Mutating a minibinder against a Marinomonas DUF6932 protein

The target, a DUF6932 family protein from Marinomonas, or possibly one domain of it: MSQKETFEPLYNGGFHVKTLGQIKSELVDAFPLSQTRLILFNKFSLFLDHLINKLHVKPDTIWIDGSYTTVKENPADIDILVVFDKDSANAMSQNNQKDLKQLIANKGFSSLYSCDVYWVSKGDQEMMSYWRGWYGFDRKDNAKGIIKLTMEEPV

The starting 65-residue minibinder: QELSRYEELLRYMLEFRREKRERNKNGIDPEEISDVSAIVSQLTIDEALEVQAEAIKELREEERR

Computed backbone of the complex, before any changes:
């Protein structure tokens, strides 16, 4: 059977709302010897730009999880869940719908951004519960914090 | 034939996600991989989400063995 290392989470169980600046400070600047964390942050920013500014998808929320949110020095990618409104997506241009479908299912976009991206429709409560269970606990069923990305400035 | 394409995409997405996590490769797919872009273009957004959900559930079941 496969055994995988479990790294200590950086955040206690539950959701932790963070801006991009907070993510950079806490997950990149806090690891000055990391060989991967800054590169991953920059690629994640390019993914967000593609999603929001090129495709005009307005995510309801974005969750960040995986080893990037642990004490692991050199995570290989960032695990991301994009919660979006599929009715809005179905109203997009055919070219943008085609590109969004490629983001959902084509490894080329995953390779470009070093993001392991999963997608769920707003209101799909079964899949939302599935992802909360999968992201919110480690392999030993200990609670693990999940980052919710916000683009709003903190008060 | 639609079922066959659906099953092919499912298998491809599972293999792609495994390879990505283990090898950190960039570039062209192996010769035996079908043209995923053409298959994905034939799906609706709802169908693409279903394929993703099925693929990840199978991958997670494999991890629990």
């Amino acid at each position: 059977m496969s055994q995988k290392e479990t790294f200590e989470p950086l955040y206690n169980g539950g959701f932790h709302v963070k801006t991009l600046g907070q993510i950079k400070s806490e997950l990149v600047d806090a690891f000055p010897l990391s060989q991967t964390r800054l590169i991953l942050f920059n690629k994640f920013s390019l993914f967000l730009d593609h999603l929001i500014n090129k495709l005009h998808v307005k995510p309801d929320t974005i969750w960040i999880d995986g080893s990037y949110t642990t004490v692991k020095e050199n995570p290989a990618d960032i695990d991301i869940l994009v919660v979006f409104d599929k009715d809005s997506a179905n109203a997009m241009s055919q070219n943008n719908q085609k590109d969004l479908k490629q983001l959902i299912a084509n490894k080329g976009f995953s390779s470009l951004y070093s993001c392991d991206v999963y997608w769920v429709s707003k209101g799909d409560q079964e899949m939302m519960s599935y992802w909360r269970g999968w992201y919110g606990f480690d392999r030993k069923d200990n609670a693990k914090g999940i980052i919710k990305l916000t683009m709003e400035e903190p008060v | 034939q639609e079922l066959s394409r659906y099953e092919e995409l499912l298998r491809y997405m599972l293999e792609f996600r495994r390879e990505k996590r283990e090898r950190n490769k960039n570039g062209i797919d192996p010769e035996e991989i079908s043209d995923v872009s053409a298959i994905v273009s034939q799906l609706t957004i709802d169908e693409a989400l279903e394929v993703q959900a099925e693929a990840i559930k199978e991958l997670r079941e494999e991890e629990r063995r």

The site combines a hydrophobic patch on the target (Phe84, Ile104, Tyr118, Trp119, Met127, Tyr130, Trp131, Trp134) with a helical stretch around Lys101, Gln102 and Ala105. The binder's third helix lies along the patch, while its first two meet that stretch. Residues numbered above 65 always belong to the target.

All structures and outcomes here are computed predictions, not experimental measurements. Each mutant is built on and compared with the reference, the best design so far.

The first mutant combines R17H and V40A. Binder Arg17 only grazes Tyr118, while Val40 rests against Lys101, Gln102 and Ala105. Predicted affinity is about the same, and neither mutation is kept. His17 hydrogen-bonds to Tyr118 and the alanine nearly loses touch with the target, so a gain may offset a loss.

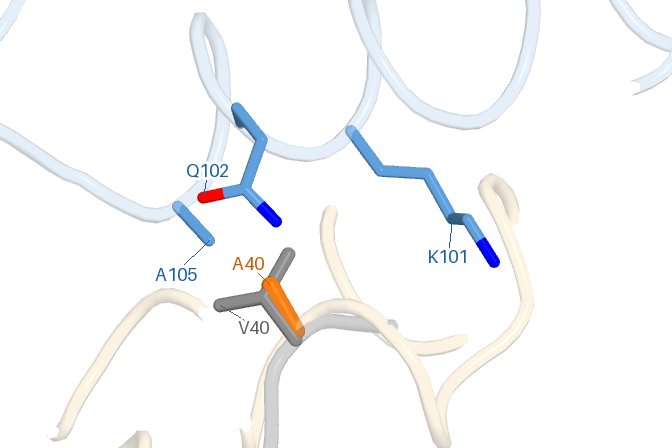
V40A beside target Lys101, Gln102 and Ala105, with the old side chain gray, the new one orange and target residues blue. Throughout, dashed lines are the polar contacts of just the one model drawn; the description keeps to bonds found in a majority of the models.

Next come Q52I and R60L. Binder Gln52 contacts Ile104, Tyr118 and Trp119 and hydrogen-bonds to the Trp119 backbone; Arg60 lies against Trp134. The pair is computed to be unfavorable and is dropped. The binder can no longer be placed with confidence. Isoleucine has no polar group for that bond and leucine no charge to offer an aromatic ring, so either could be responsible.

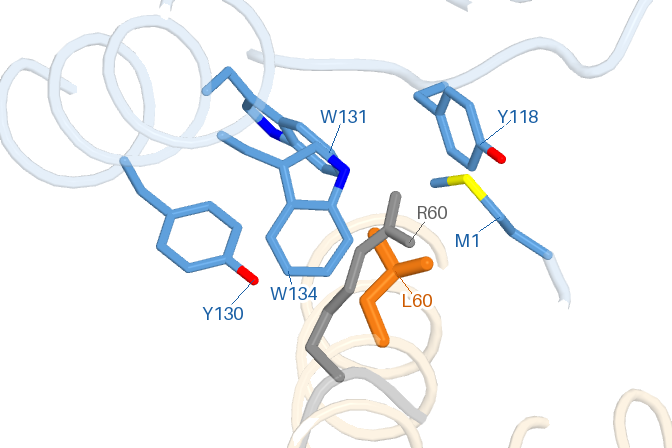
R60L with target Tyr118, Tyr130, Trp131 and Trp134.

D29P alters a binder loop residue that has no stable target contact. The modelled interaction is essentially unchanged, and aspartate stays. Proline makes no contact either, and the loop seems to accommodate its rigidity.

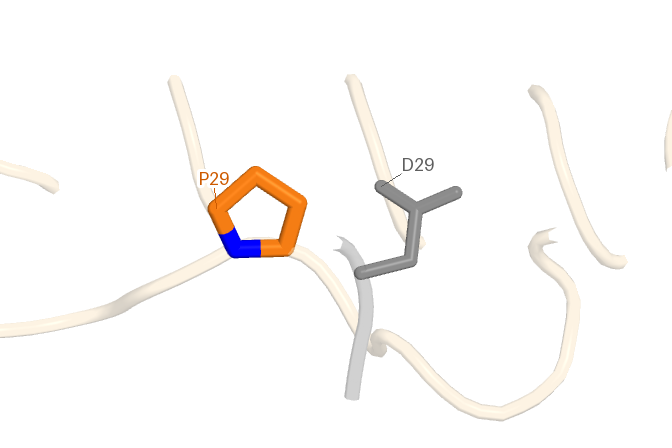
D29P, with the old binder overlaid on the new pose and no target residue close enough to draw.

F16I, K20H and A48V arrive together. Binder Phe16 has no consistent contact, Lys20 brushes Ser110, and Ala48 sits against Ile104. Predicted affinity increases, and this becomes the reference. In a shifted pose, Ile16 meets Asn106, His20 hydrogen-bonds to Asp77, and Val48 reaches Lys101 as well as Ile104. Valine plausibly fills that space better, but the three contributions cannot be separated.

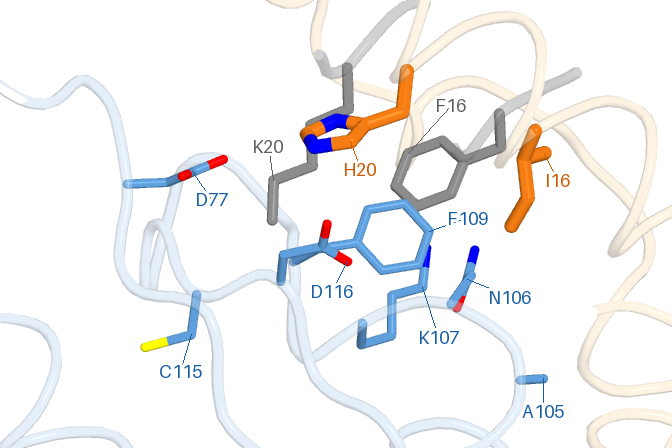
K20H and F16I with target residues including Asp77, Asn106 and Lys107.

The next mutant carries T44K, D46S and R60K. Binder Thr44 skims Lys101, Asp46 forms a salt bridge with Lys86, and Arg60 lies on Tyr130 and Trp134. It is expected to be a weaker binder and is set aside. The pose moves, Lys44 finds no partner, Ser46 touches Lys86 without the charge pairing, and Lys60 meets Trp131 and Trp134. Lysine may suit these rings less than arginine's flat guanidinium, though no mutation is isolated.

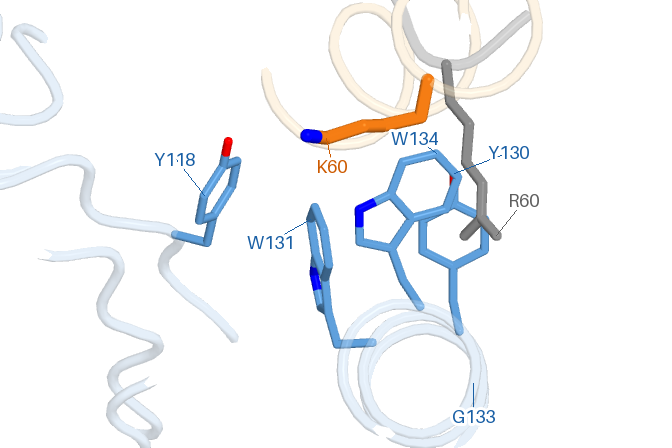
R60K near target Tyr130, Trp131 and Trp134.

K57E reverses a binder charge that pairs with Glu126, on a side chain that also touches Tyr130. Predicted affinity hardly moves, so lysine remains. Glu57 makes no lasting contact, while binder Glu63 picks up a salt bridge with Arg139. The original pair may be worth little, or the new one may compensate.

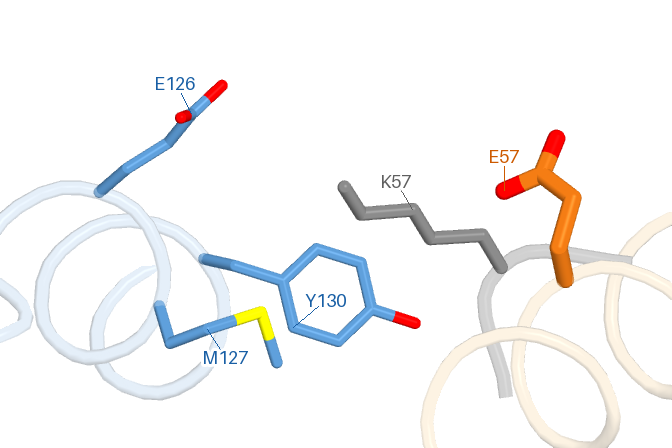
K57E with target Glu126, Met127 and Tyr130.

I16T and R23G follow. Binder Ile16 contacts Asn106, and Arg23, in the loop, has no regular partner. The modelled interaction gets stronger, and both mutations enter the reference. Thr16 lies against Lys107, binder Tyr12 bonds to the Lys107 backbone, and binder Ile28 settles on Gly108 and Leu112. Gly23 stays clear of the target but may let the loop bend toward it; threonine could equally be the cause.

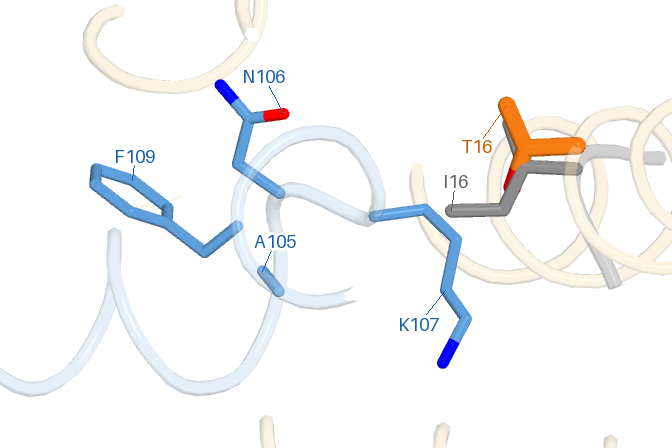
I16T beside target Ala105, Asn106, Lys107 and Phe109.

L9S replaces a leucine in the binder's first helix that rests on Ala105. Predicted affinity is far lower, and leucine is retained. Ser9 does not engage the target, the pose changes, and Tyr12 loses its hold on Asn106 and Lys107. The leucine's hydrophobic bulk probably helps seat the whole helix.

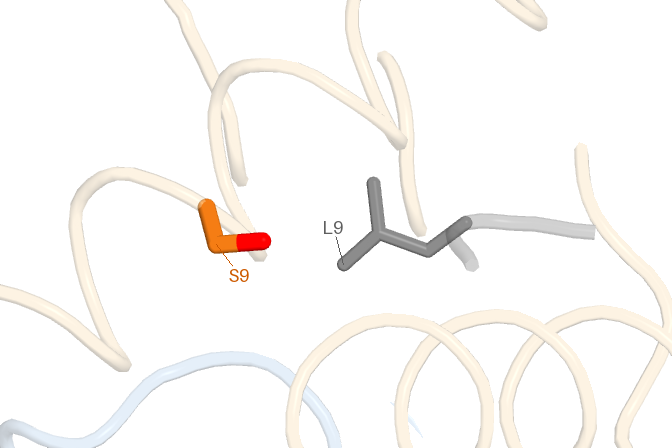
L9S, with the old binder overlaid on the new pose and no target residue within drawing range.

D46K changes the binder aspartate that now both pairs with Lys86 and hydrogen-bonds to Asn90. The mutation is computed to be roughly neutral and is not adopted. Lys46 still touches Lys86 but makes neither polar interaction. These bonds appear dispensable, perhaps because water competes for them, which also makes D46S a less likely cause of the earlier loss.

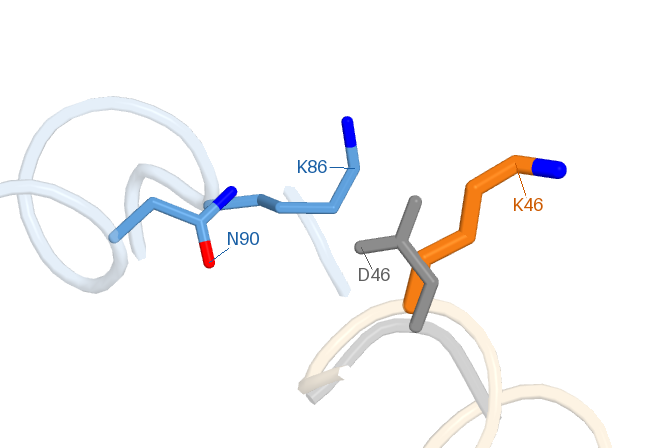
D46K with target Lys86 and Asn90.

In the mutant with E32A and I56V, the residues replaced are binder Glu32, which just reaches Asn106, and Ile56, which lies on Tyr118 and Trp131. Predicted affinity holds level, and the reference stands. Ala32 is out of contact, while Val56 keeps both rings and adds Tyr130. A smaller hydrophobic residue apparently suffices here.

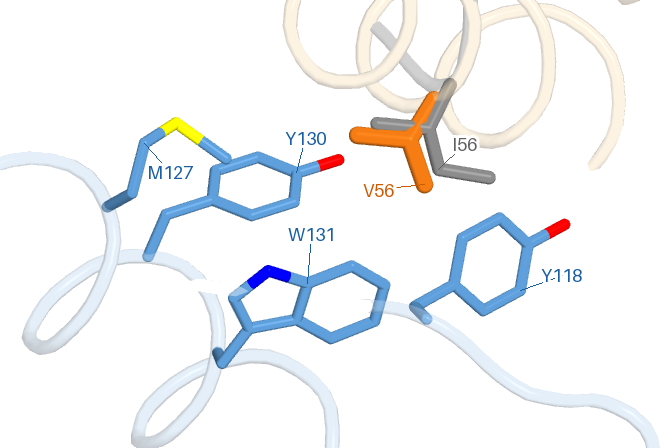
I56V among target Tyr118, Met127, Tyr130 and Trp131.

Y12A, E32I and I33L are then combined. Binder Tyr12 lies against Asn106 and hydrogen-bonds to it and to the Lys107 backbone, Glu32 grazes Asn106, and Ile33 makes a backbone hydrogen bond to Gln102. Predicted affinity decreases, so all three are discarded. Ala12 and Ile32 make no stable contacts, Leu33 scarcely reaches Asn106, and binder Ile28 leaves Gly108 and Leu112. Losing the tyrosine is the likeliest cause, although it is not tested alone.

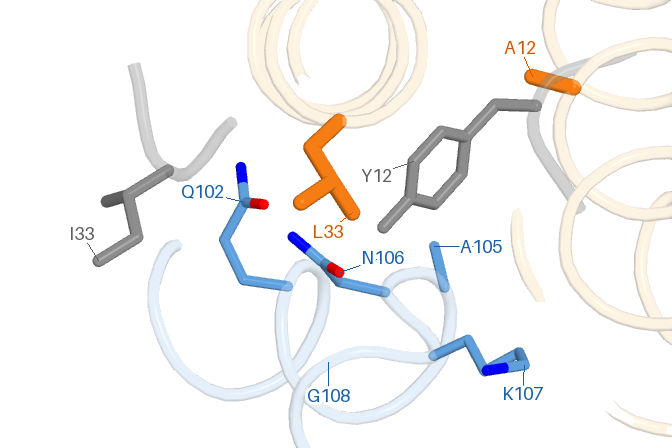
Y12A and I33L near target Gln102, Asn106, Lys107 and Gly108.

D46K returns alongside I56N, replacing the binder's partner for Lys86 and Asn90 and its isoleucine on Tyr118 and Trp131. The modelled interaction gets weaker, and the pair is left behind. Asn56 still touches both rings, but the pose shifts and Lys46 barely meets Lys86. Since D46K alone is neutral, suspicion falls on asparagine, whose amide is probably costly to shield from water between aromatics.

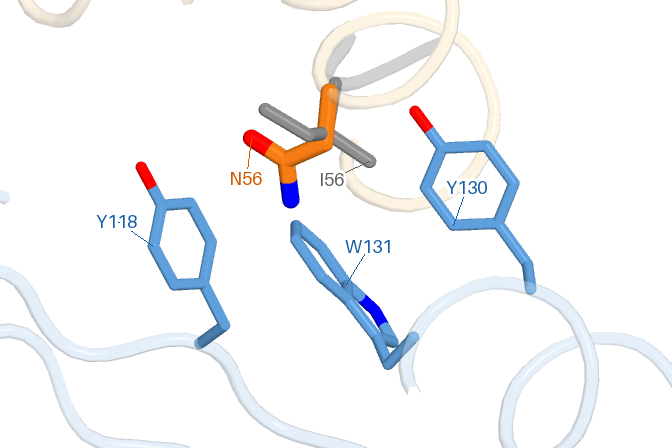
I56N with target Tyr118, Tyr130 and Trp131.

Q52H changes the binder glutamine that contacts Tyr118 and Trp119 and bonds to the Trp119 backbone. Predicted affinity is higher, making this the new reference. His52 preserves those interactions and also reaches Ile104. Elsewhere, binder Arg60 gains a hydrogen bond to Tyr130, and Arg17 gives up a salt bridge with Asp116 while bonding to the Ile104 backbone. Histidine likely fits because it combines a flat packing surface with the hydrogen-bonding ability that isoleucine lacks.

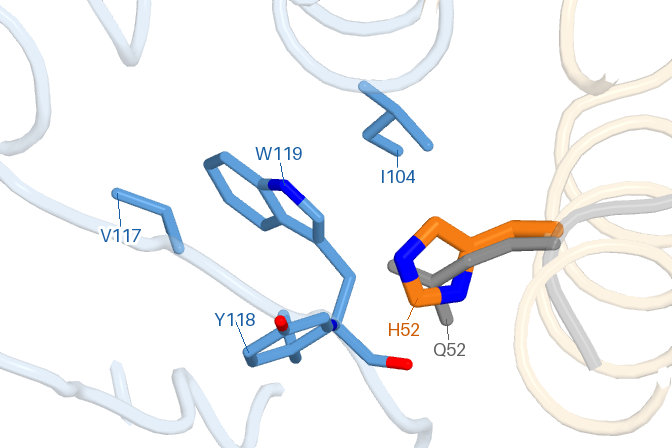
Q52H with target Ile104, Val117, Tyr118 and Trp119.

R17E reverses the charge of binder Arg17, which by now bonds to the backbones of Ile104 and Ala105 and leans on Lys107. This is computed to be strongly unfavorable, and arginine stays. Glu17 only brushes Ser111, the pose moves, and Tyr12 comes off Asn106. A carboxylate cannot donate hydrogen bonds to backbone carbonyls and may be repelled by Asp116. Histidine, tolerated earlier when this position was barely engaged, carries no such negative charge.

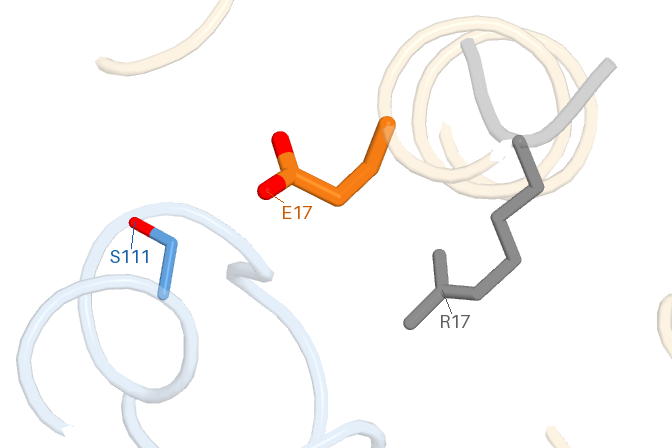
R17E near target Ser111, with the old binder overlaid on the new pose.

Another mutant joins R17F, H20K and G27N. Binder Arg17 makes the same backbone bonds, His20 rests on Lys107, and Gly27 skims Gly108. The result is expected to be a weaker binder, and the reference is unchanged. Phe17 contacts Lys107 and Tyr118, Lys20 hydrogen-bonds to Ser111, and Asn27 remains marginal. The ring's packing may not repay the lost hydrogen bonds, though the other mutations could contribute.

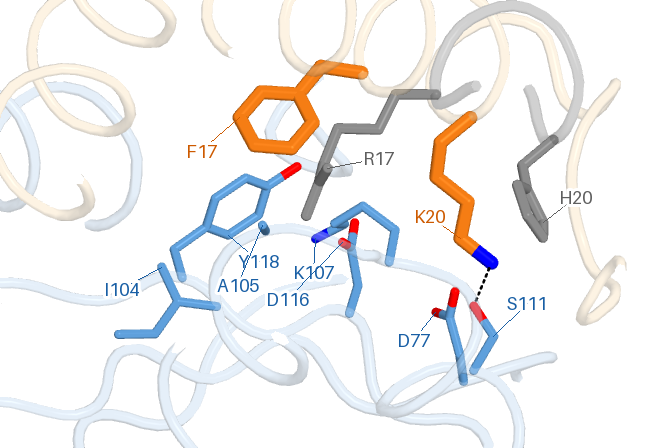
R17F and H20K with target residues including Ile104, Ala105, Lys107, Ser111 and Tyr118.

I56M revisits the binder isoleucine on Tyr118 and Trp131. Predicted affinity is much the same, and isoleucine is kept. Methionine touches both rings, although Arg60 loses its bond to Tyr130. Taken with valine and asparagine, this suggests that hydrophobicity matters more here than exact shape.

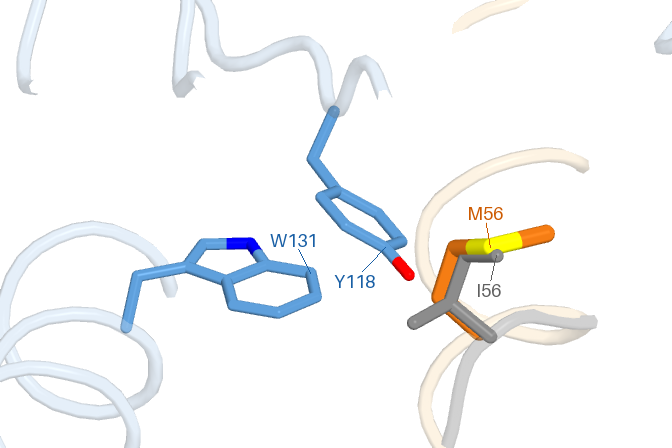
I56M beside target Tyr118 and Trp131.

The best design overall is the Q52H mutant, which differs from the start by F16T, K20H, R23G, A48V and Q52H. Its predicted affinity is far higher than the starting design's, and its interface is modelled with confidence.

Its sequence: QELSRYEELLRYMLETRREHREGNKNGIDPEEISDVSAIVSQLTIDEVLEVHAEAIKELREEERR

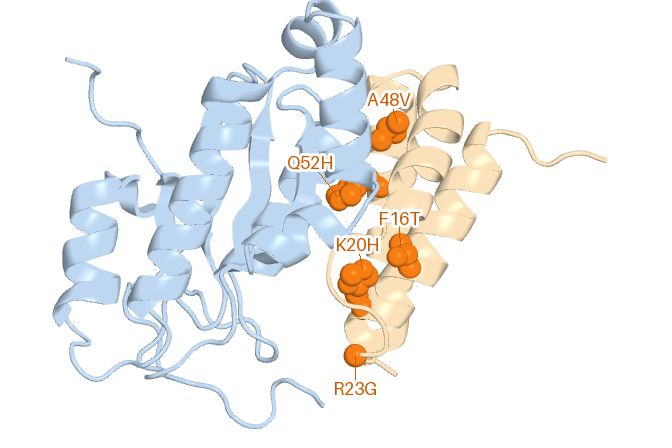
The final complex, with the target pale blue, the binder pale orange and side chains that differ from the start as orange spheres.

The predictions favor a binder that covers the target's hydrophobic patch with nonpolar side chains on its third helix: Ile45 and Leu49 on Phe84, Val48 on Ile104, and isoleucine, valine or methionine at 56 on Tyr118 and Trp131. They favor histidine at 52, where it can both pack and bond to the Trp119 backbone, and more tentatively arginine at 60, against Tyr130 and Trp134.

On the binder's first helix, they favor hydrophobic bulk at 9, a hydrogen-bond donor such as arginine at 17 for the Ile104 and Ala105 backbone, and probably tyrosine at 12 against Asn106. The charges at 46 and 57 appear negotiable. What to avoid, by these calculations, is a small polar residue at 9, an acid at 17 and, less certainly, a polar residue at 56 or a purely aliphatic one at 52.